Researcher: The target is a BadM/Rrf2 family transcriptional regulator from Sinorhizobium: MSDTRLARMLHVLVHMHLLGGGETSETIAKMLNTNPVVVRRTMAALKEKGIVRSAGGRSGGWRIAKGADEITVEQVHDALQTGSAFSIALSRDHITCPVEGAVNTFLDQAMADAERALRTRFAGTTIQDLANAFV

The starting nanobody, numbered sequentially along its chain, is: EVQLVESGGGLVQPGGSLRLSCAASDYTVDDYSNGWYRQAPGKGREFVAAILIGGSTNYADSVKGRFTISRDNSKNTVYLQMNSLRAEDTAVYYCAALELGPGSEMYWGQGTQVTVSS

Modeller: All structures and binding outcomes here are computed, and none is measured.

Researcher: What happens with the binder swaps L52W and N58R?

Modeller: In CDR2, L52 touches target L19 and E23, while N58 hydrogen-bonds to target R63 and the backbone of L19 and G22. Predicted binding is far weaker. The mutant has no reliable placement; extra bulk or charge repulsion could be responsible.

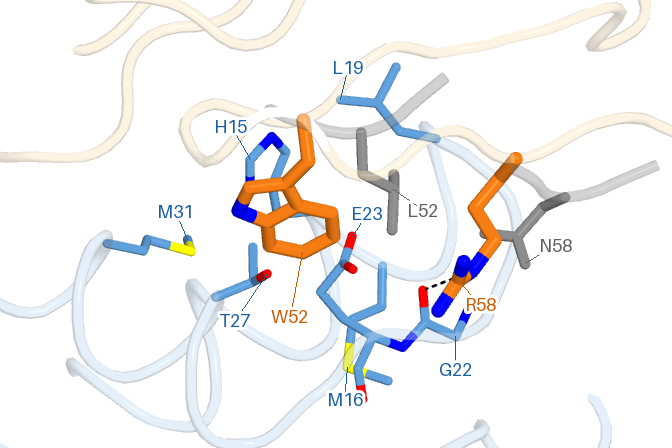
L52W and N58R near target L19, G22 and E23, with old side chains gray, new ones orange and target residues blue. Here and below, any dashes link polar atoms that lie close in one sampled model; a bond that most other predictions lack is treated as absent in the text.

Researcher: What about A50L with L98Y?

Modeller: A50 rests on target L19, and L98, in CDR3, on target H15, L18 and L19. The pair is expected to hurt greatly. No dependable pose emerges, perhaps because larger side chains crowd this helix.

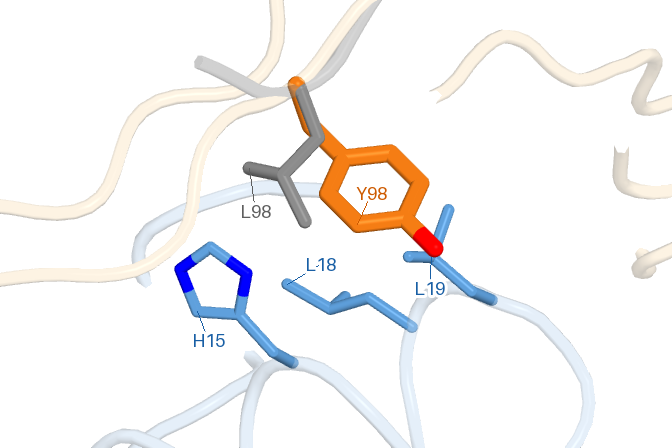
L98Y laid onto the earlier design's pose, beside target H15, L18 and L19.

Researcher: And M106R alone?

Modeller: This CDR3 methionine lies against target L18 and F134. The mutant is predicted to bind much worse. Its position is uncertain, but a charge probably suits those hydrophobic partners poorly.

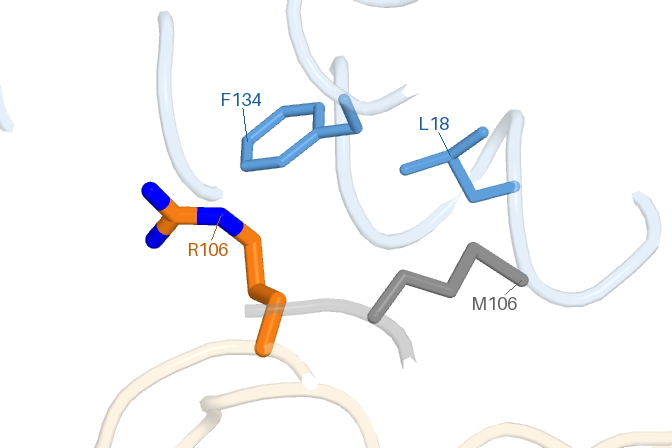
M106R beside target L18 and F134.

Researcher: How do L52Y and L98F fare?

Modeller: Both leucines meet target L19, from CDR2 and CDR3 respectively. This is expected to be a far weaker binder. It finds no convincing fit, suggesting that at least one site lacks room for a ring.

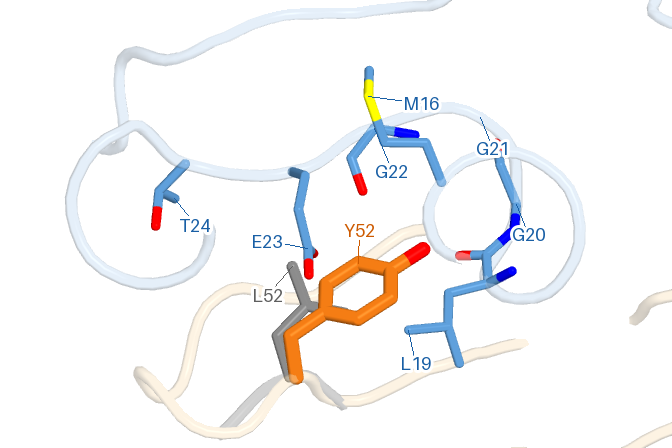
L52Y laid onto the earlier design's pose, near target L19 and E23.

Researcher: What do E99Q and L100Y do in CDR3?

Modeller: E99 grazes target H15, and L100 touches target K30 and M31. Predicted binding is about the same, so the starting design remains our template, the best so far. Y100 contacts target L19, E23, T27 and M31 and hydrogen-bonds to E23, yet these contacts bring no evident gain.

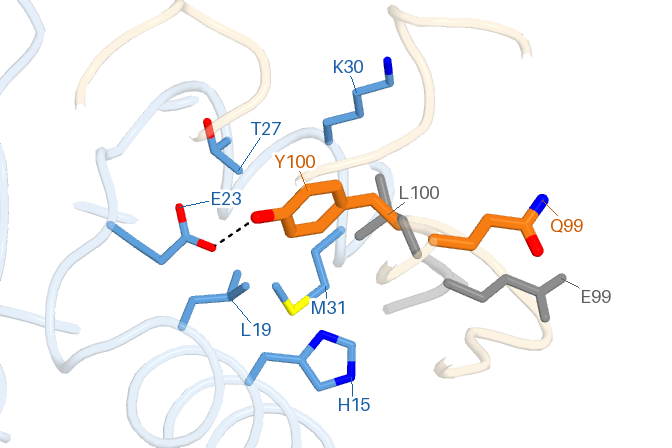
E99Q and L100Y among target H15, E23, T27 and M31.

Researcher: And E105S with M106D?

Modeller: E105 only brushes target F134, whereas M106 packs against it and target L18. The mutant is predicted to bind worse. Its pose is unresolved, though the result fits the idea that binder position 106 dislikes charge.

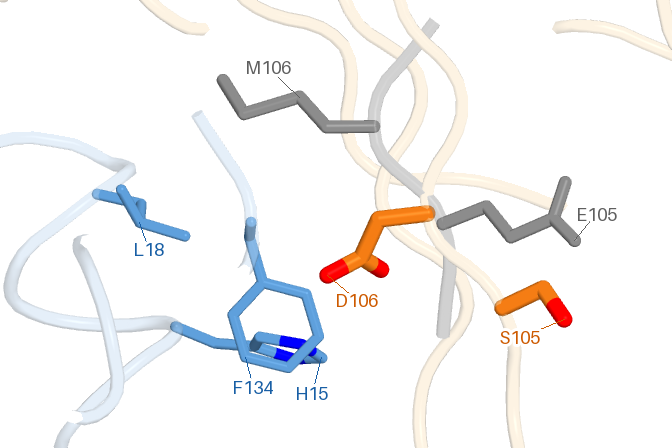
E105S and M106D near target L18 and F134.

Researcher: What about E105A by itself?

Modeller: That removes the glutamate skimming target F134. Predicted binding is essentially unchanged, and the template stays. Alanine makes no lasting contact, so this side chain seems to matter little.

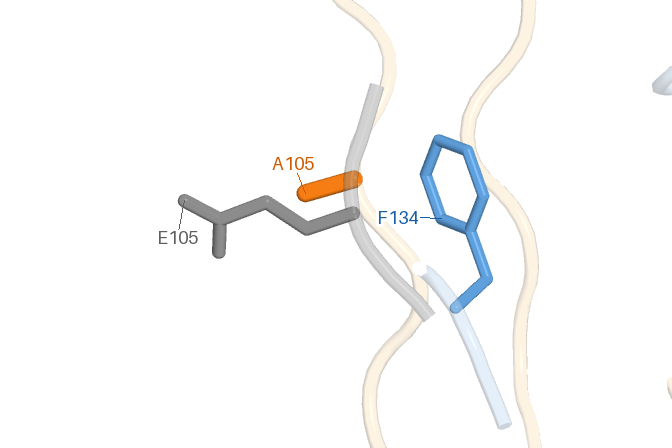
E105A beside target F134.

Researcher: What does S33G do?

Modeller: S33, in CDR1, sits against target L19. The swap is expected to help, and this mutant becomes the template. Glycine hardly reaches that leucine, but binder framework residue Y37 gains contact with target V135. Removing the side chain may let the nanobody settle differently.

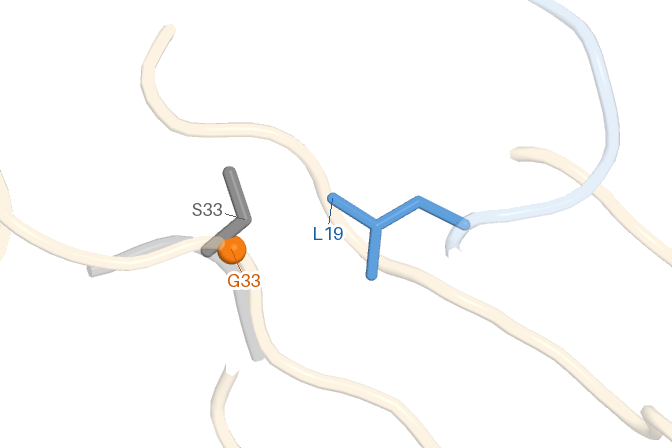
S33G beside target L19.

Researcher: On that template, how do D31K and S104M fare?

Modeller: D31, in CDR1, has no steady partner; S104, in CDR3, hydrogen-bonds to target H11 and H15. Predicted binding holds level, so neither swap is kept. K31 stays unengaged, while M104 contacts target H11, V14, H15 and F134, perhaps trading hydrogen bonds for comparable packing.

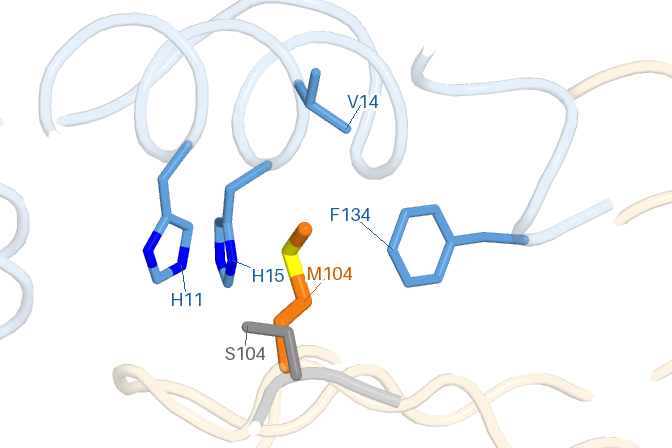
S104M among target H11, V14, H15 and F134.

Researcher: Suppose S104M comes with S56L instead?

Modeller: S56, in CDR2, makes no stable contact, and S104 has its bonds to the target histidines. The mutant is predicted to bind about as well, leaving the template unchanged. L56 reaches target E23 and M104 covers target V14, H15 and F134, which may only offset the lost bonds.

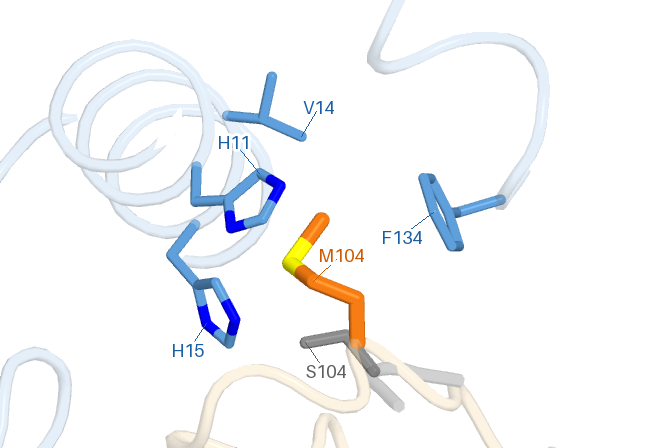
S104M with target H11, V14, H15 and F134.

Researcher: What about L98N and E99H?

Modeller: L98 nestles against target H15, L18 and L19, while E99 just skims that histidine. Predicted binding is much weaker. No trustworthy pose appears; polar asparagine is plausibly a poor substitute for leucine, although E99H may contribute.

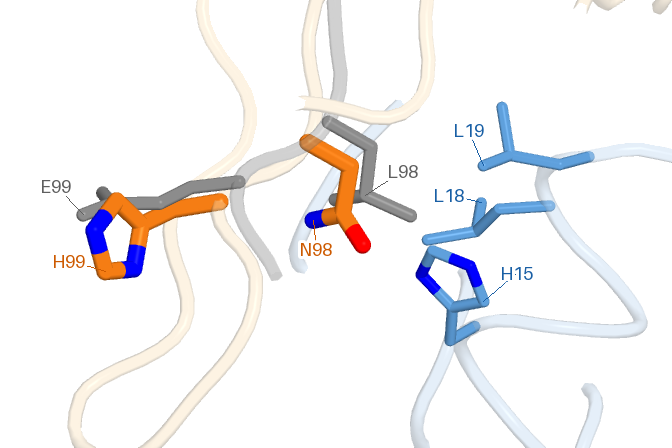
L98N and E99H near target H15, L18 and L19.

Researcher: And S56L together with L100Y?

Modeller: S56 lacks a partner, and L100 now touches target M31. This is expected to be a stronger binder, and both swaps enter the template. L56 meets target E23. Y100 hydrogen-bonds to that glutamate and lies against target H15, L19 and T27, while binder I53 also gains target T27. Each swap appeared earlier in a neutral pair, so the benefit may depend on their combination or context.

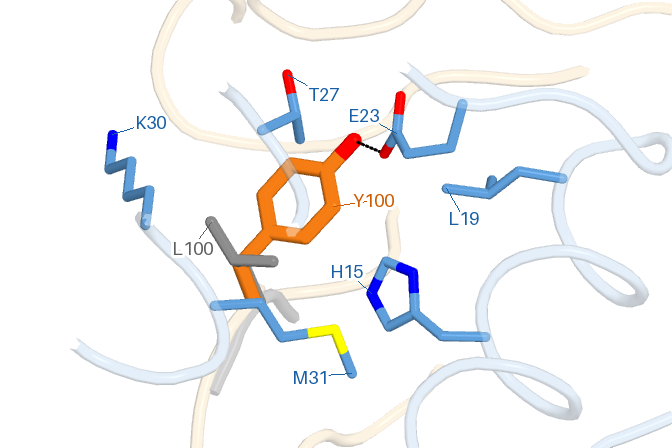
L100Y among target H15, L19, E23 and T27.

Researcher: How about L98H with G101D?

Modeller: L98 holds target H15, L18 and L19; G101, also in CDR3, lightly touches target H11 and M31. These swaps are expected to hurt badly. The binding arrangement becomes uncertain, possibly through losing leucine's fit or glycine's flexibility.

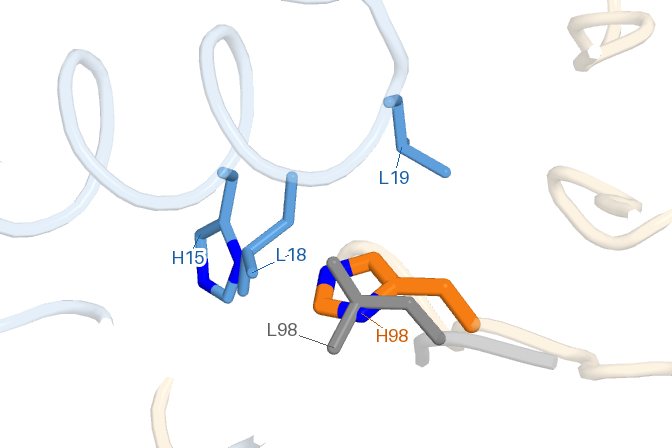
L98H beside target H15, L18 and L19.

Researcher: What comes of L52V with S104M?

Modeller: L52 contacts target L19 and E23, and S104 now hydrogen-bonds to target H11. Predicted binding is stronger, so the template takes both. V52 keeps leucine's partners, and M104 lies on target V14, H15 and F134. Binder L56 shifts from target E23 to G22, and binder N58 adds packing against target L19. The smaller valine may let CDR2 seat more closely, but its effect is not isolated.

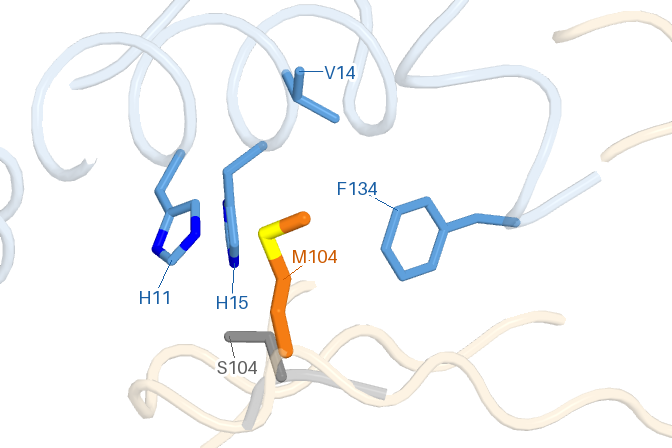
S104M beside target V14, H15 and F134.

Researcher: What about N58Y?

Modeller: N58 hydrogen-bonds to target R63 and the backbone of L19 and G22. The mutant is predicted to bind worse. Tyrosine touches target G20, G22 and R63 without those bonds, which likely explains the loss. Binder L56 also slips off target G22.

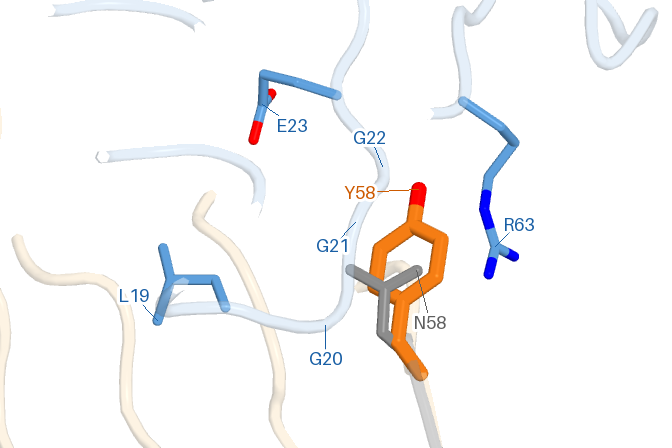
N58Y near target G20, G22 and R63.

Researcher: And L56N with Y100K?

Modeller: L56 rests on target G22 and T24; Y100 spans target H15, L19, T27 and M31 and hydrogen-bonds to E23. This is expected to be a much weaker binder. N56 scarcely reaches target T24, and K100 retains only target M31. Binder E99 loses a backbone hydrogen bond to target H15, and binder M106 and W108 lose their hold on target F134, suggesting that the wider interface loosens.

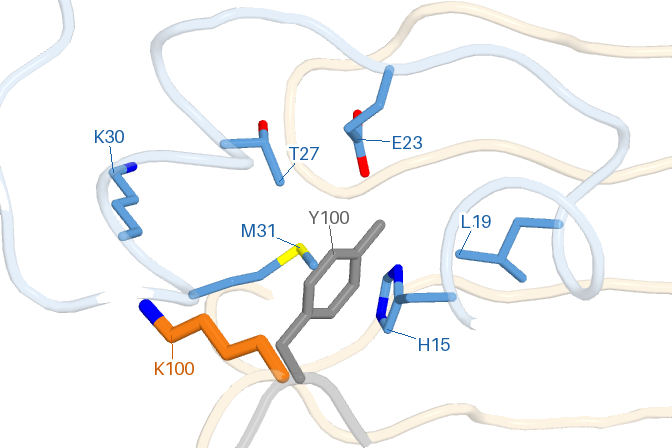
Y100K among target L19, E23, T27 and M31.

Researcher: What does N58R do alone?

Modeller: It replaces the asparagine bonded to the target's backbone and R63. Predicted binding is far weaker. Arginine touches target G20 and G22 but brings positive charge near target R63, probably adding repulsion to the lost hydrogen bonds. Binder L56 again loses target G22.

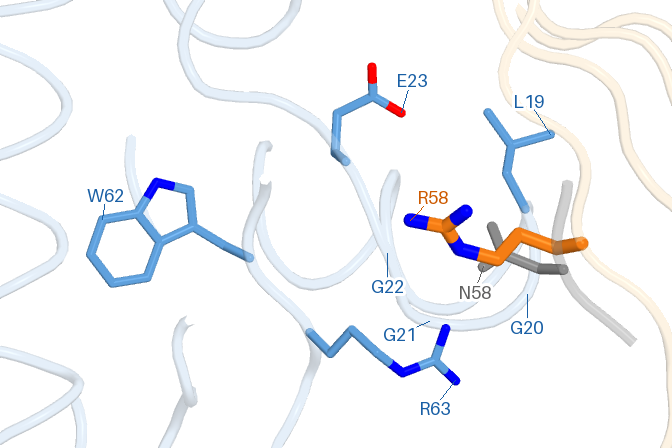
N58R near target G20, G22 and R63.

Researcher: Which design is best overall?

Modeller: The template carrying S33G, L52V, S56L, L100Y and S104M is predicted to bind far better than the start: EVQLVESGGGLVQPGGSLRLSCAASDYTVDDYGNGWYRQAPGKGREFVAAIVIGGLTNYADSVKGRFTISRDNSKNTVYLQMNSLRAEDTAVYYCAALEYGPGMEMYWGQGTQVTVSS

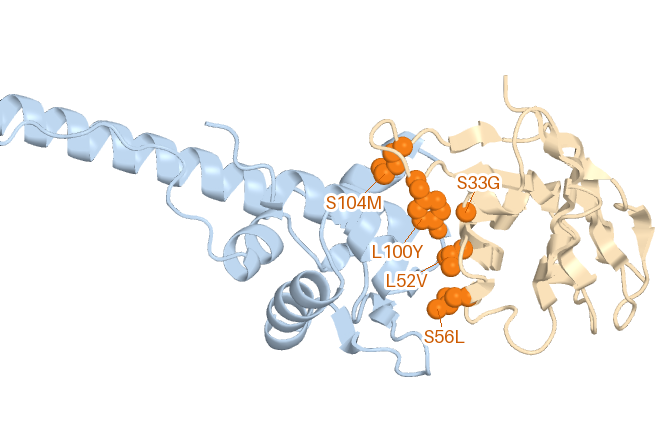
The final complex, with the target pale blue, the binder pale orange and side chains that differ from the start as orange spheres.

Researcher: What does this target want from a binder?

Modeller: The predictions favor compact hydrophobic side chains around target L18 and L19: leucine at binder position 98, with A50 and V52, and glycine at 33. Binder M106 and M104 provide flexible nonpolar cover for target F134, while framework Y37 and W108 hydrogen-bond to the target's backbone. At binder position 58, they favor asparagine, which bonds to both the backbone and R63 of the target. Binder Y100, offering a ring for packing and a hydrogen bond to target E23, is favored alongside L56.

They argue against tyrosine or arginine at binder position 58 and charge at 106. Aromatic rings at 52, replacements for L98, and L56N with Y100K also look best avoided, though that evidence comes only from paired swaps.